The target is a DUF3142 domain-containing protein from Pseudomonas. Its binding site combines an exposed strand, the loops at either end of it and a neighboring helix.

Target sequence: MLGLLAGCQPDPATPLDQQLYVWQRQWRPAHEQALAESRADFSTLRVLALQAQPGAGGSRALVDLPRLEADGRPLIAVVRLDGQLPALDLEGARVQIGQMLTDWQAAGVKLTGLEIDHDSASARLSGYTDFLLKLRGQLPSGLKLSITA

The starting design is a minibinder of 81 residues: MRLDIPRLVRILVDLARKLGRVRVAFYGNGEDDDVVAHLAFRDPEDGEFELTIMDRSGIVFERRVNREELERILEEFLRRR

Computed backbone of the complex, before any changes:
Amino acid sequence: MLGLLAGCQPDPATPLDQQLYVWQRQWRPAHEQALAESRADFSTLRVLALQAQPGAGGSRALVDLPRLEADGRPLIAVVRLDGQLPALDLEGARVQIGQMLTDWQAAGVKLTGLEIDHDSASARLSGYTDFLLKLRGQLPSGLKLSITA
Amino acid sequence: MRLDIPRLVRILVDLARKLGRVRVAFYGNGEDDDVVAHLAFRDPEDGEFELTIMDRSGIVFERRVNREELERILEEFLRRR
Repeated sequence: MLGLLAGCQPDPATPLDQQLYVWQRQWRPAHEQALAESRADFSTLRVLALQAQPGAGGSRALVDLPRLEADGRPLIAVVRLDGQLPALDLEGARVQIGQMLTDWQAAGVKLTGLEIDHDSASARLSGYTDFLLKLRGQLPSGLKLSITA
Repeated sequence: MRLDIPRLVRILVDLARKLGRVRVAFYGNGEDDDVVAHLAFRDPEDGEFELTIMDRSGIVFERRVNREELERILEEFLRRR
């Protein structure tokens, strides 16, 4: 038995894995019903946690952490980088990511991963690679770091 | 196939109505594993949405759709080989 692991199967007989992004910067009471409704059809939640913008630095999404903790699905925090990388304070973003992770852990929220979402051509710059390497070094070894193309 | 497209569309529309927009990633289909569908209300009327579909090459579909079109488009994109 070589190379075949549970949950890792080829197409087209393999079911698709649907994951839901909760993309709002501010959670509202409607999120309770949305999480409940989504449970049967989405295996994983990807939750906007932090957004960095040119000139404004980073800002935290207003997430209902107790509700998120109670949900219990695998959870990935998403950091969105808007605009061109030279205009972003990437060092500040790394600091805020660290603070966000600490706050979420203190609230009992357990993450399986962190995702960086940056869809600009500037993602090919060495500055982005440097940012990702430094970020990886400050994250717990068990926390997966991924990027969105 | 395990995907029930009409059910998925119903859930996505309900979530978009509650939250204003929905983004979903689909995994497990070879080179296009990271297909992302973005649904957002275009206006307050029921039944029409801005749909954006992206894969590794970038945006491959972007236009306003009604629910029937959404169902057909998602079926086409999620069932390709």

In the starting model, the binder's first strand pairs with the target's backbone at Asp17, Gln19 and Tyr21, while its first helix lies against target Ala34, Glu37, Asp41 and Phe42. Every structure and outcome here is computed, with nothing measured in a laboratory. Each variant is made from the running best, initially the starting design, and compared with it.

What happens with Leu8 to Ile in the binder's first helix and Tyr27 to Lys just past its first strand? Predicted affinity rises, and both replacements are carried forward. Position 8 shifts from target Phe42 to Asp41. Lys27 keeps the backbone bond to target Asp17 and now rests against that acidic residue, though it trades a hydrogen bond to target Arg46 for a nearby like charge. Either replacement could supply the gain.

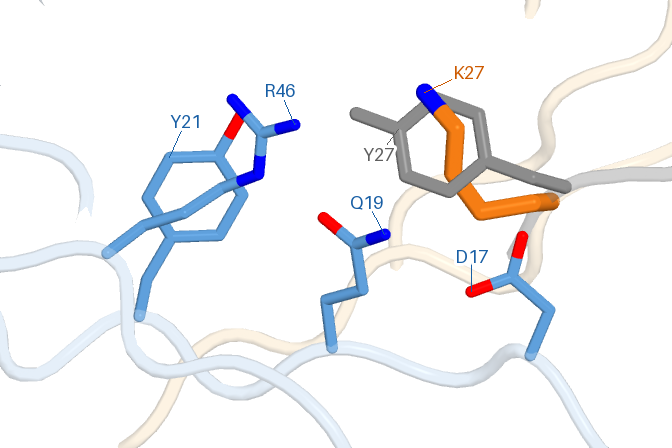
Tyr27 to Lys, with the old side chain gray, the new one orange, and target Asp17, Gln19, Tyr21 and Arg46 blue. Only one of the repeated predictions is pictured each time, with dashes for its possible hydrogen bonds; the discussion ignores those that don't recur across predictions.

How does the binder fare with Lys18 to Gln, Arg23 to Glu and Glu71 to Arg? The calculation disfavors them. On the first helix, Gln18 makes a hydrogen bond where lysine had a salt bridge to target Glu37. On the strand, Glu23 gains a hydrogen bond to target Trp23 but loses the bridge to Asp117. Position 71 is off the interface, so the lost charge pairs are the likelier cause.

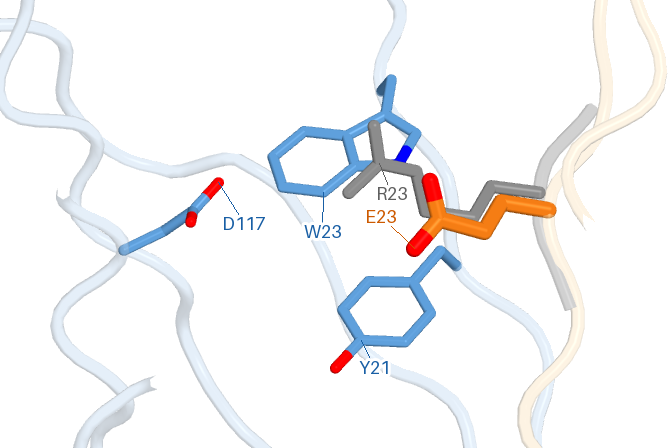
Arg23 to Glu beside target Tyr21, Trp23 and Asp117.

What about Leu3 to Gly in the opening loop, with Val24 to Thr on the strand? Predicted affinity falls sharply. Gly3 gives up contact with target Leu16, and Thr24 leaves target Phe42 to hydrogen bond with the backbone of Gln19. A new polar bond may be poor compensation for the nonpolar contacts lost.

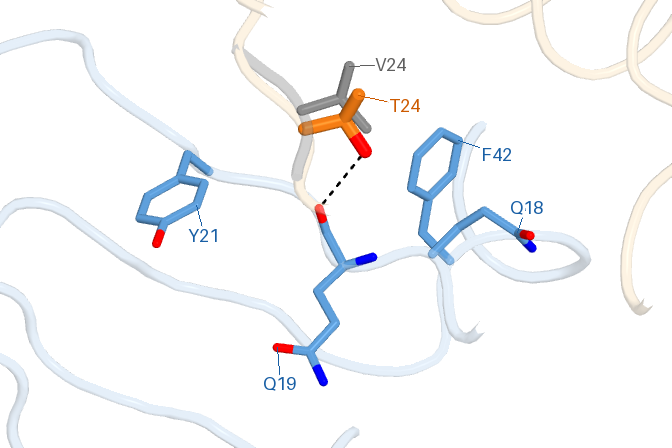
Val24 to Thr among target Gln18, Gln19, Tyr21 and Phe42.

What comes of Arg21 to Gln, Val22 to Leu and Ala25 to Leu, all on the first strand? The calculation favors this variant, which becomes the running best. Leu22 settles against target Leu20, which valine only grazed, and Leu25 adds side-chain contact to its backbone bond with target Gln19. Gln21 keeps a bond to target Gln24 but leaves Trp23, and binder Arg23 loses its bridge to target Asp117. Fuller packing along the strand plausibly outweighs the losses, though no single replacement can take the credit.

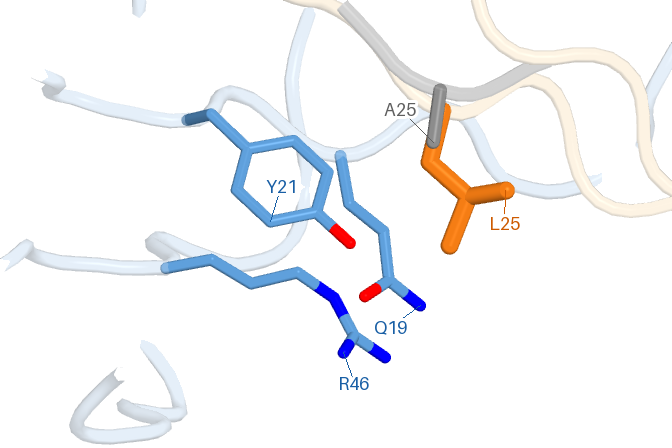
Ala25 to Leu with target Gln19, Tyr21 and Arg46.

What results from Leu12 to Ile, Leu78 to Phe and Arg81 to Tyr? Predicted affinity holds about level, and the running best stays. Near the binder's C terminus, both new rings reach target Leu16, while Ile12 in the first helix nearly loses target Phe42. These effects may cancel.

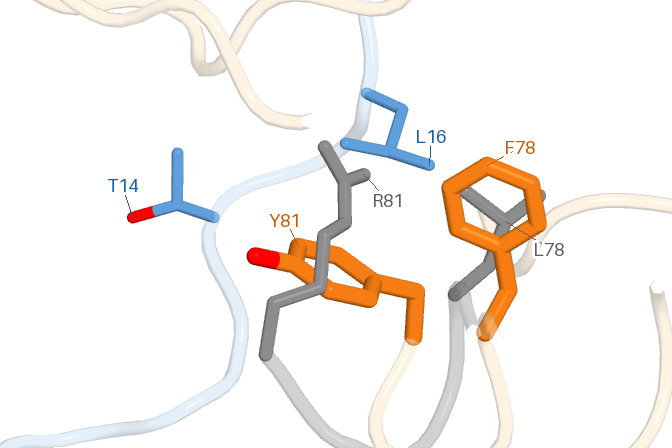
Arg81 to Tyr and Leu78 to Phe near target Thr14 and Leu16, with the old binder laid onto the new pose.

What follows from Leu3 to Val, Arg23 to Glu and Lys27 to Val? Together they are expected to hurt badly. Val3 meets target Leu16, Glu23 adds a hydrogen bond to target Trp23, and Val27 retains target Asp17 and Gln19. These contacts do not explain the drop, although making the binder more negative near target Asp17 and Asp117 may contribute.

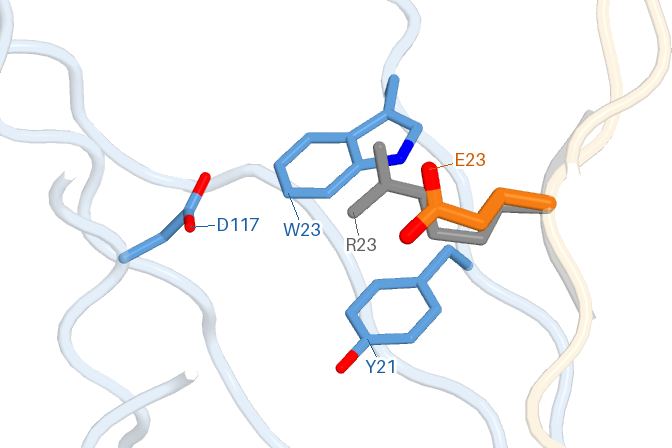
Arg23 to Glu with target Tyr21, Trp23 and Asp117.

How do Arg7 to Ile, Leu22 to Met and Phe26 to Leu compare? They are strongly disfavored by the calculation. Ile7, on the first helix, cannot keep the salt bridge to target Asp41. Met22 and Leu26 still touch target Leu20 and Gln18, respectively. The missing bridge is the clearest change, but the reshaped strand side chains could matter too.

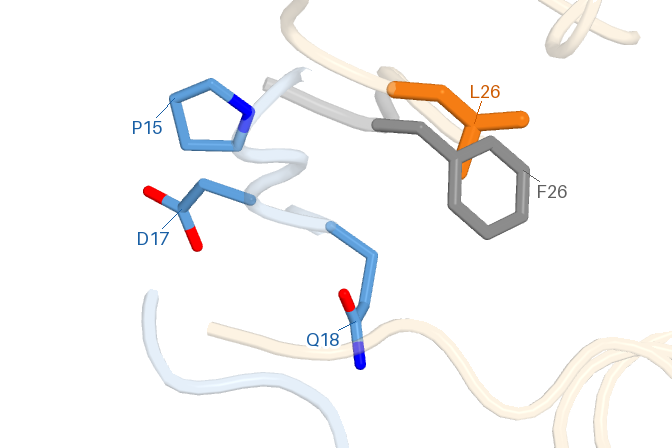
Phe26 to Leu beside target Pro15, Asp17 and Gln18.

What is the effect of Leu19 to Lys, Leu25 to Tyr and Arg79 to Leu? Predicted affinity drops steeply, and the binder cannot be placed reliably. In the running best, Leu19 ends the first helix against target Gln24, Ala30 and His31, Leu25 lies on target Gln19, and Arg79 has no lasting target contact. A charge at 19 or a bulky ring at 25 may fit poorly.

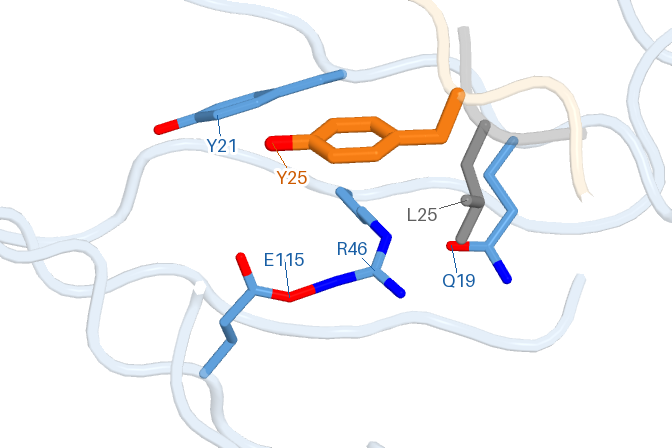
Leu25 to Tyr with target Gln19, Tyr21, Arg46 and Glu115.

Where do Ile8 to Val and Arg23 to Glu lead? To a large fall in predicted affinity. The shorter Val8 loses target Asp41 and Phe42 and only brushes Gln18. Glu23 keeps the strand pairing and again bonds to target Trp23. Lost helix packing, an acid near target Asp117, or both could be responsible.

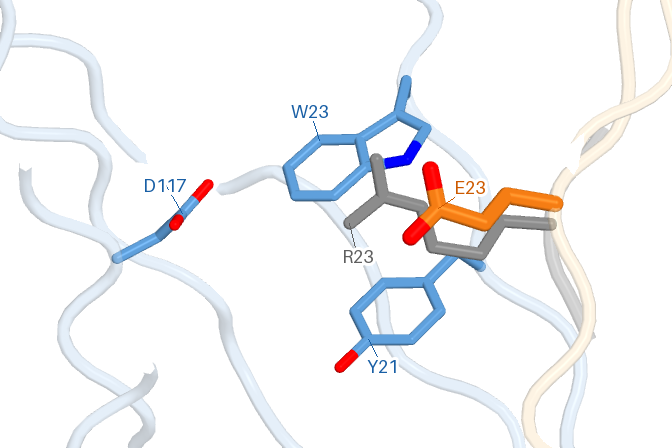
Arg23 to Glu and the target's Tyr21, Trp23 and Asp117.

What about Arg2 to Phe together with Phe26 to Pro? The pair is expected to hurt greatly, and the modelled complex becomes uncertain. Arg2, in the opening loop, has a salt bridge to target Asp11, and Phe26 lies against target Gln18. Phenylalanine cannot replace the charge, while proline lacks a backbone amide hydrogen and may distort the pairing strand.

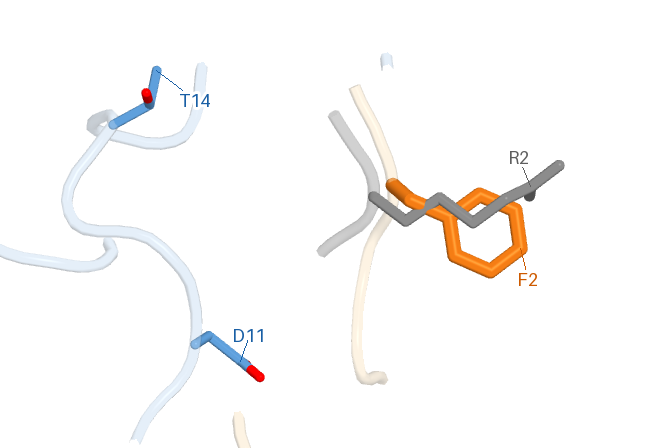
Arg2 to Phe near target Asp11 and Thr14.

How does Ile8 to Val fare alongside Asn29 to Pro? The calculation has no clear preference, so neither is kept. Val8 loses target Asp41 but this time holds Phe42, and loop position 29 makes no lasting contact with the target. Valine thus seems tolerable at 8, which points toward Glu23 in the earlier variant that combined them.

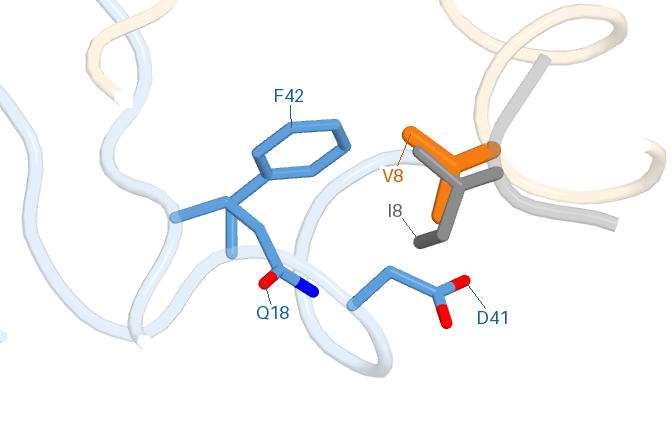
Ile8 to Val with target Gln18, Asp41 and Phe42.

What happens with Val24 to Gln and Leu25 to Ile? Predicted affinity falls a long way, and no dependable arrangement of the two chains emerges. In the running best, Val24 touches target Phe42, and Leu25 meets target Gln19 through both backbone and side chain. Glutamine, like threonine before it, may be too polar beside that aromatic ring, although the altered branching at 25 could share the blame.

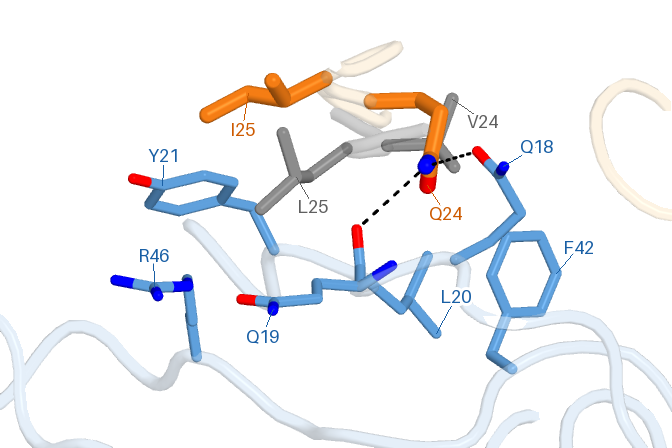
Leu25 to Ile and Val24 to Gln among target Gln18, Gln19, Leu20, Tyr21, Phe42 and Arg46.

What do Leu3 to Gly and Gln21 to Thr do? Predicted affinity is essentially unchanged, and the running best stands. Leu3 only skims target Gln18, so glycine gives up little, while Thr21 adds a hydrogen bond to target Gln24. This hints that Thr24 drives the earlier loss involving Gly3, though that variant has a different parent, in which Leu3 rests on target Leu16.

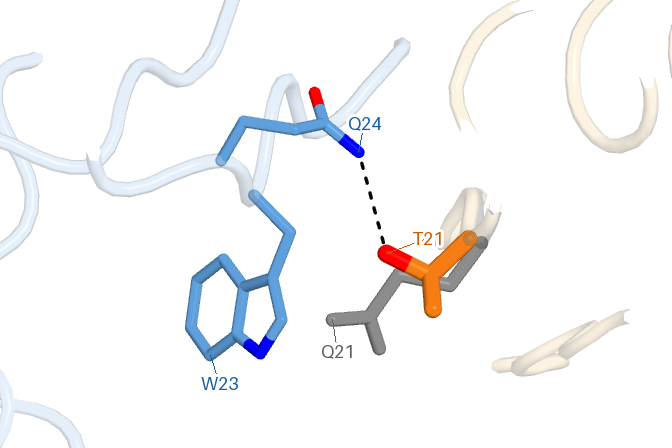
Gln21 to Thr beside target Trp23 and Gln24.

What comes of Ile11 to Ala, Leu22 to Val and Arg23 to Glu? This variant is disfavored by the calculation. Ala11, on the first helix, keeps target Asp41 and also meets Phe42, but the shorter Val22 hardly reaches target Leu20. Glu23 makes its usual bond to target Trp23, while binder Gln21 loses its bond to target Gln24. Thinner strand packing and the acid at 23 are both plausible costs.

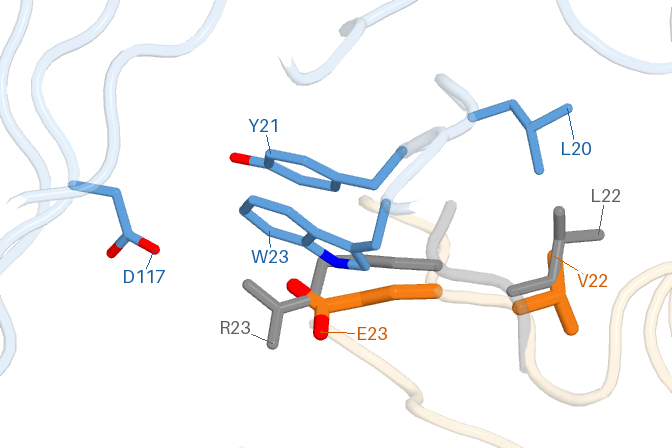
Arg23 to Glu and Leu22 to Val with target Leu20, Tyr21, Trp23 and Asp117.

How does the binder respond to Gln21 to Leu, Phe26 to Asn and His38 to Tyr? The combination is expected to hurt severely, and its position on the target is in doubt. Before the change, Gln21 bonds to target Gln24, Phe26 rests on target Gln18, and His38 on the second strand just grazes target Trp23. Swapping the ring at 26 for a small polar group may remove support for the pairing strand, but the other replacements cannot be ruled out.

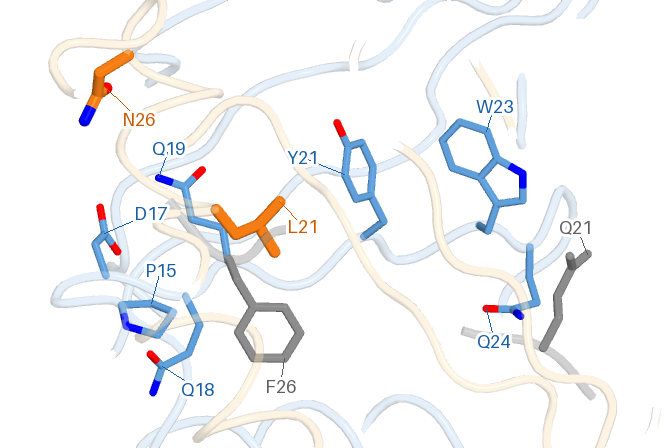
Phe26 to Asn and Gln21 to Leu along target Asp17, Gln18, Trp23 and Gln24, with the variant laid onto the earlier design's pose.

What about Leu15 to Glu and Leu19 to Tyr, a turn apart on the first helix? The calculation strongly disfavors them and yields no trustworthy complex. Leu15 lies against target Ala34 and Glu37, so glutamate there would probably put two negative charges together. Tyrosine may also crowd the space that Leu19 fills beside target Gln24, Ala30 and His31.

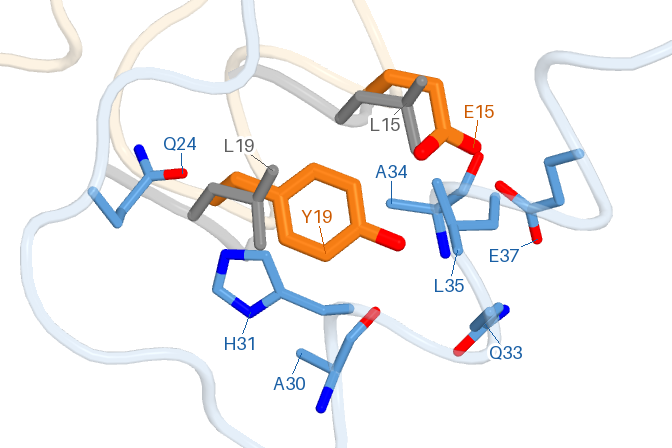
Leu19 to Tyr and Leu15 to Glu near target Gln24, Ala30, His31, Ala34 and Glu37, with the variant laid onto the earlier design's pose.

Where do Leu19 to His, Leu25 to Phe and Arg79 to Val lead? Predicted affinity falls heavily, and the model is too uncertain to show new contacts. Arg79 has no persistent partner on the target, so suspicion rests on the leucines, one beside target His31 and the other on target Gln19. As with lysine and tyrosine earlier, a more polar residue at 19 arrives together with a ring at 25, and their effects cannot be separated.

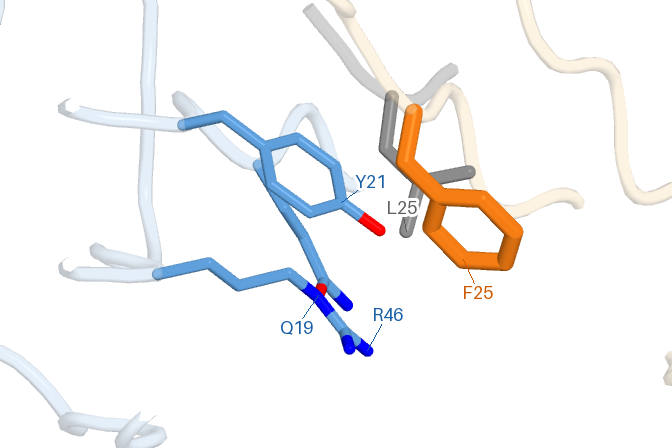
Leu25 to Phe with target Gln19, Tyr21 and Arg46.

What follows from Arg23 to Phe and Lys27 to Asn? They are expected to hurt. Phe23 preserves the backbone pairing and the contacts with target Tyr21 and Trp23. Asn27 gains a hydrogen bond to target Asp17 but leaves Gln19. Each replacement removes a positive charge near a target aspartate, which may matter even without a direct salt bridge.

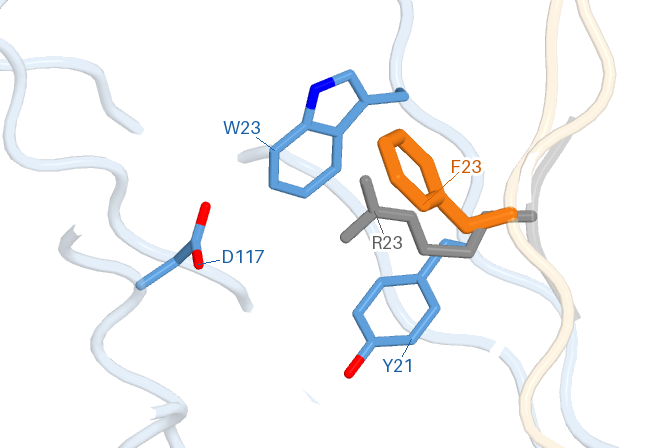
Arg23 to Phe beside target Tyr21, Trp23 and Asp117.

What is the effect of Ile8 to Thr with Lys18 to Glu? Predicted affinity falls. Thr8 lets go of target Asp41 and Phe42 and makes only glancing contact with Gln18. Binder Glu18 loses target Gln33 and turns the salt bridge with target Glu37 into a meeting of like charges. Both changes could loosen the first helix's hold.

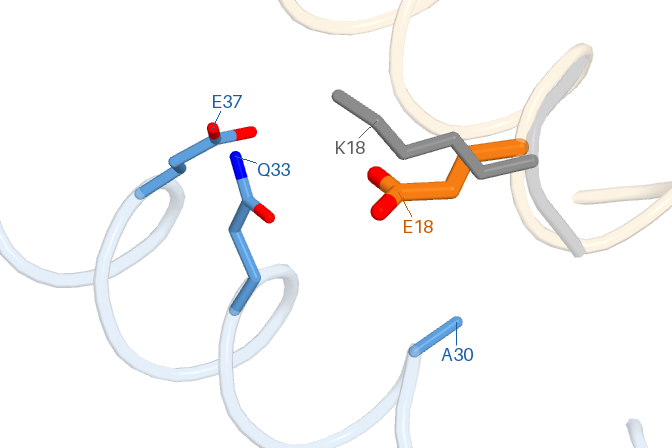
Lys18 to Glu near target Ala30, Gln33 and Glu37.

The best design overall carries Leu8 to Ile and Tyr27 to Lys, together with Arg21 to Gln, Val22 to Leu and Ala25 to Leu. Its predicted affinity is higher than that of the starting design, and its interface is modelled with confidence.

Final sequence: MRLDIPRIVRILVDLARKLGQLRVLFKGNGEDDDVVAHLAFRDPEDGEFELTIMDRSGIVFERRVNREELERILEEFLRRR

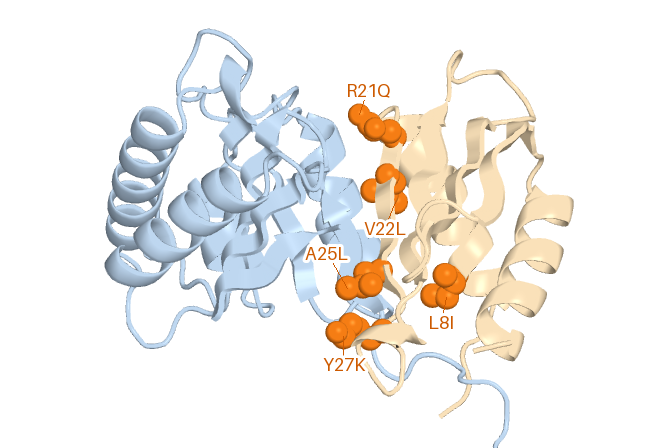
The whole final complex, with the target pale blue, the binder pale orange and the side chains that differ from the start as orange spheres.

Against this target, the predictions favor a binder strand whose positions 23, 25 and 27 pair with the backbone of target Tyr21, Gln19 and Asp17. Along it they favor nonpolar side chains: leucine at 22 against target Leu20, valine at 24 against Phe42, leucine at 25 on Gln19 and phenylalanine at 26 on Gln18. On the first helix, aliphatic residues at 8, 11 and 12 cover target Asp41 and Phe42, and leucines at 15 and 19 lie along the target's helix.

Around this core, the predictions favor positive charges facing the target's acids. Binder Arg2, Arg7 and Lys18 bridge to target Asp11, Asp41 and Glu37, while binder Arg23 and Lys27 sit near target Asp117 and Asp17. Binder positions 3, 21 and 29 appear more forgiving. Because the replacements come in groups, each warning is an inference, but the calculation argues against acids at 15, 18 or 23, polar residues at 24, aromatic rings at 25, and giving up Leu19 or Phe26.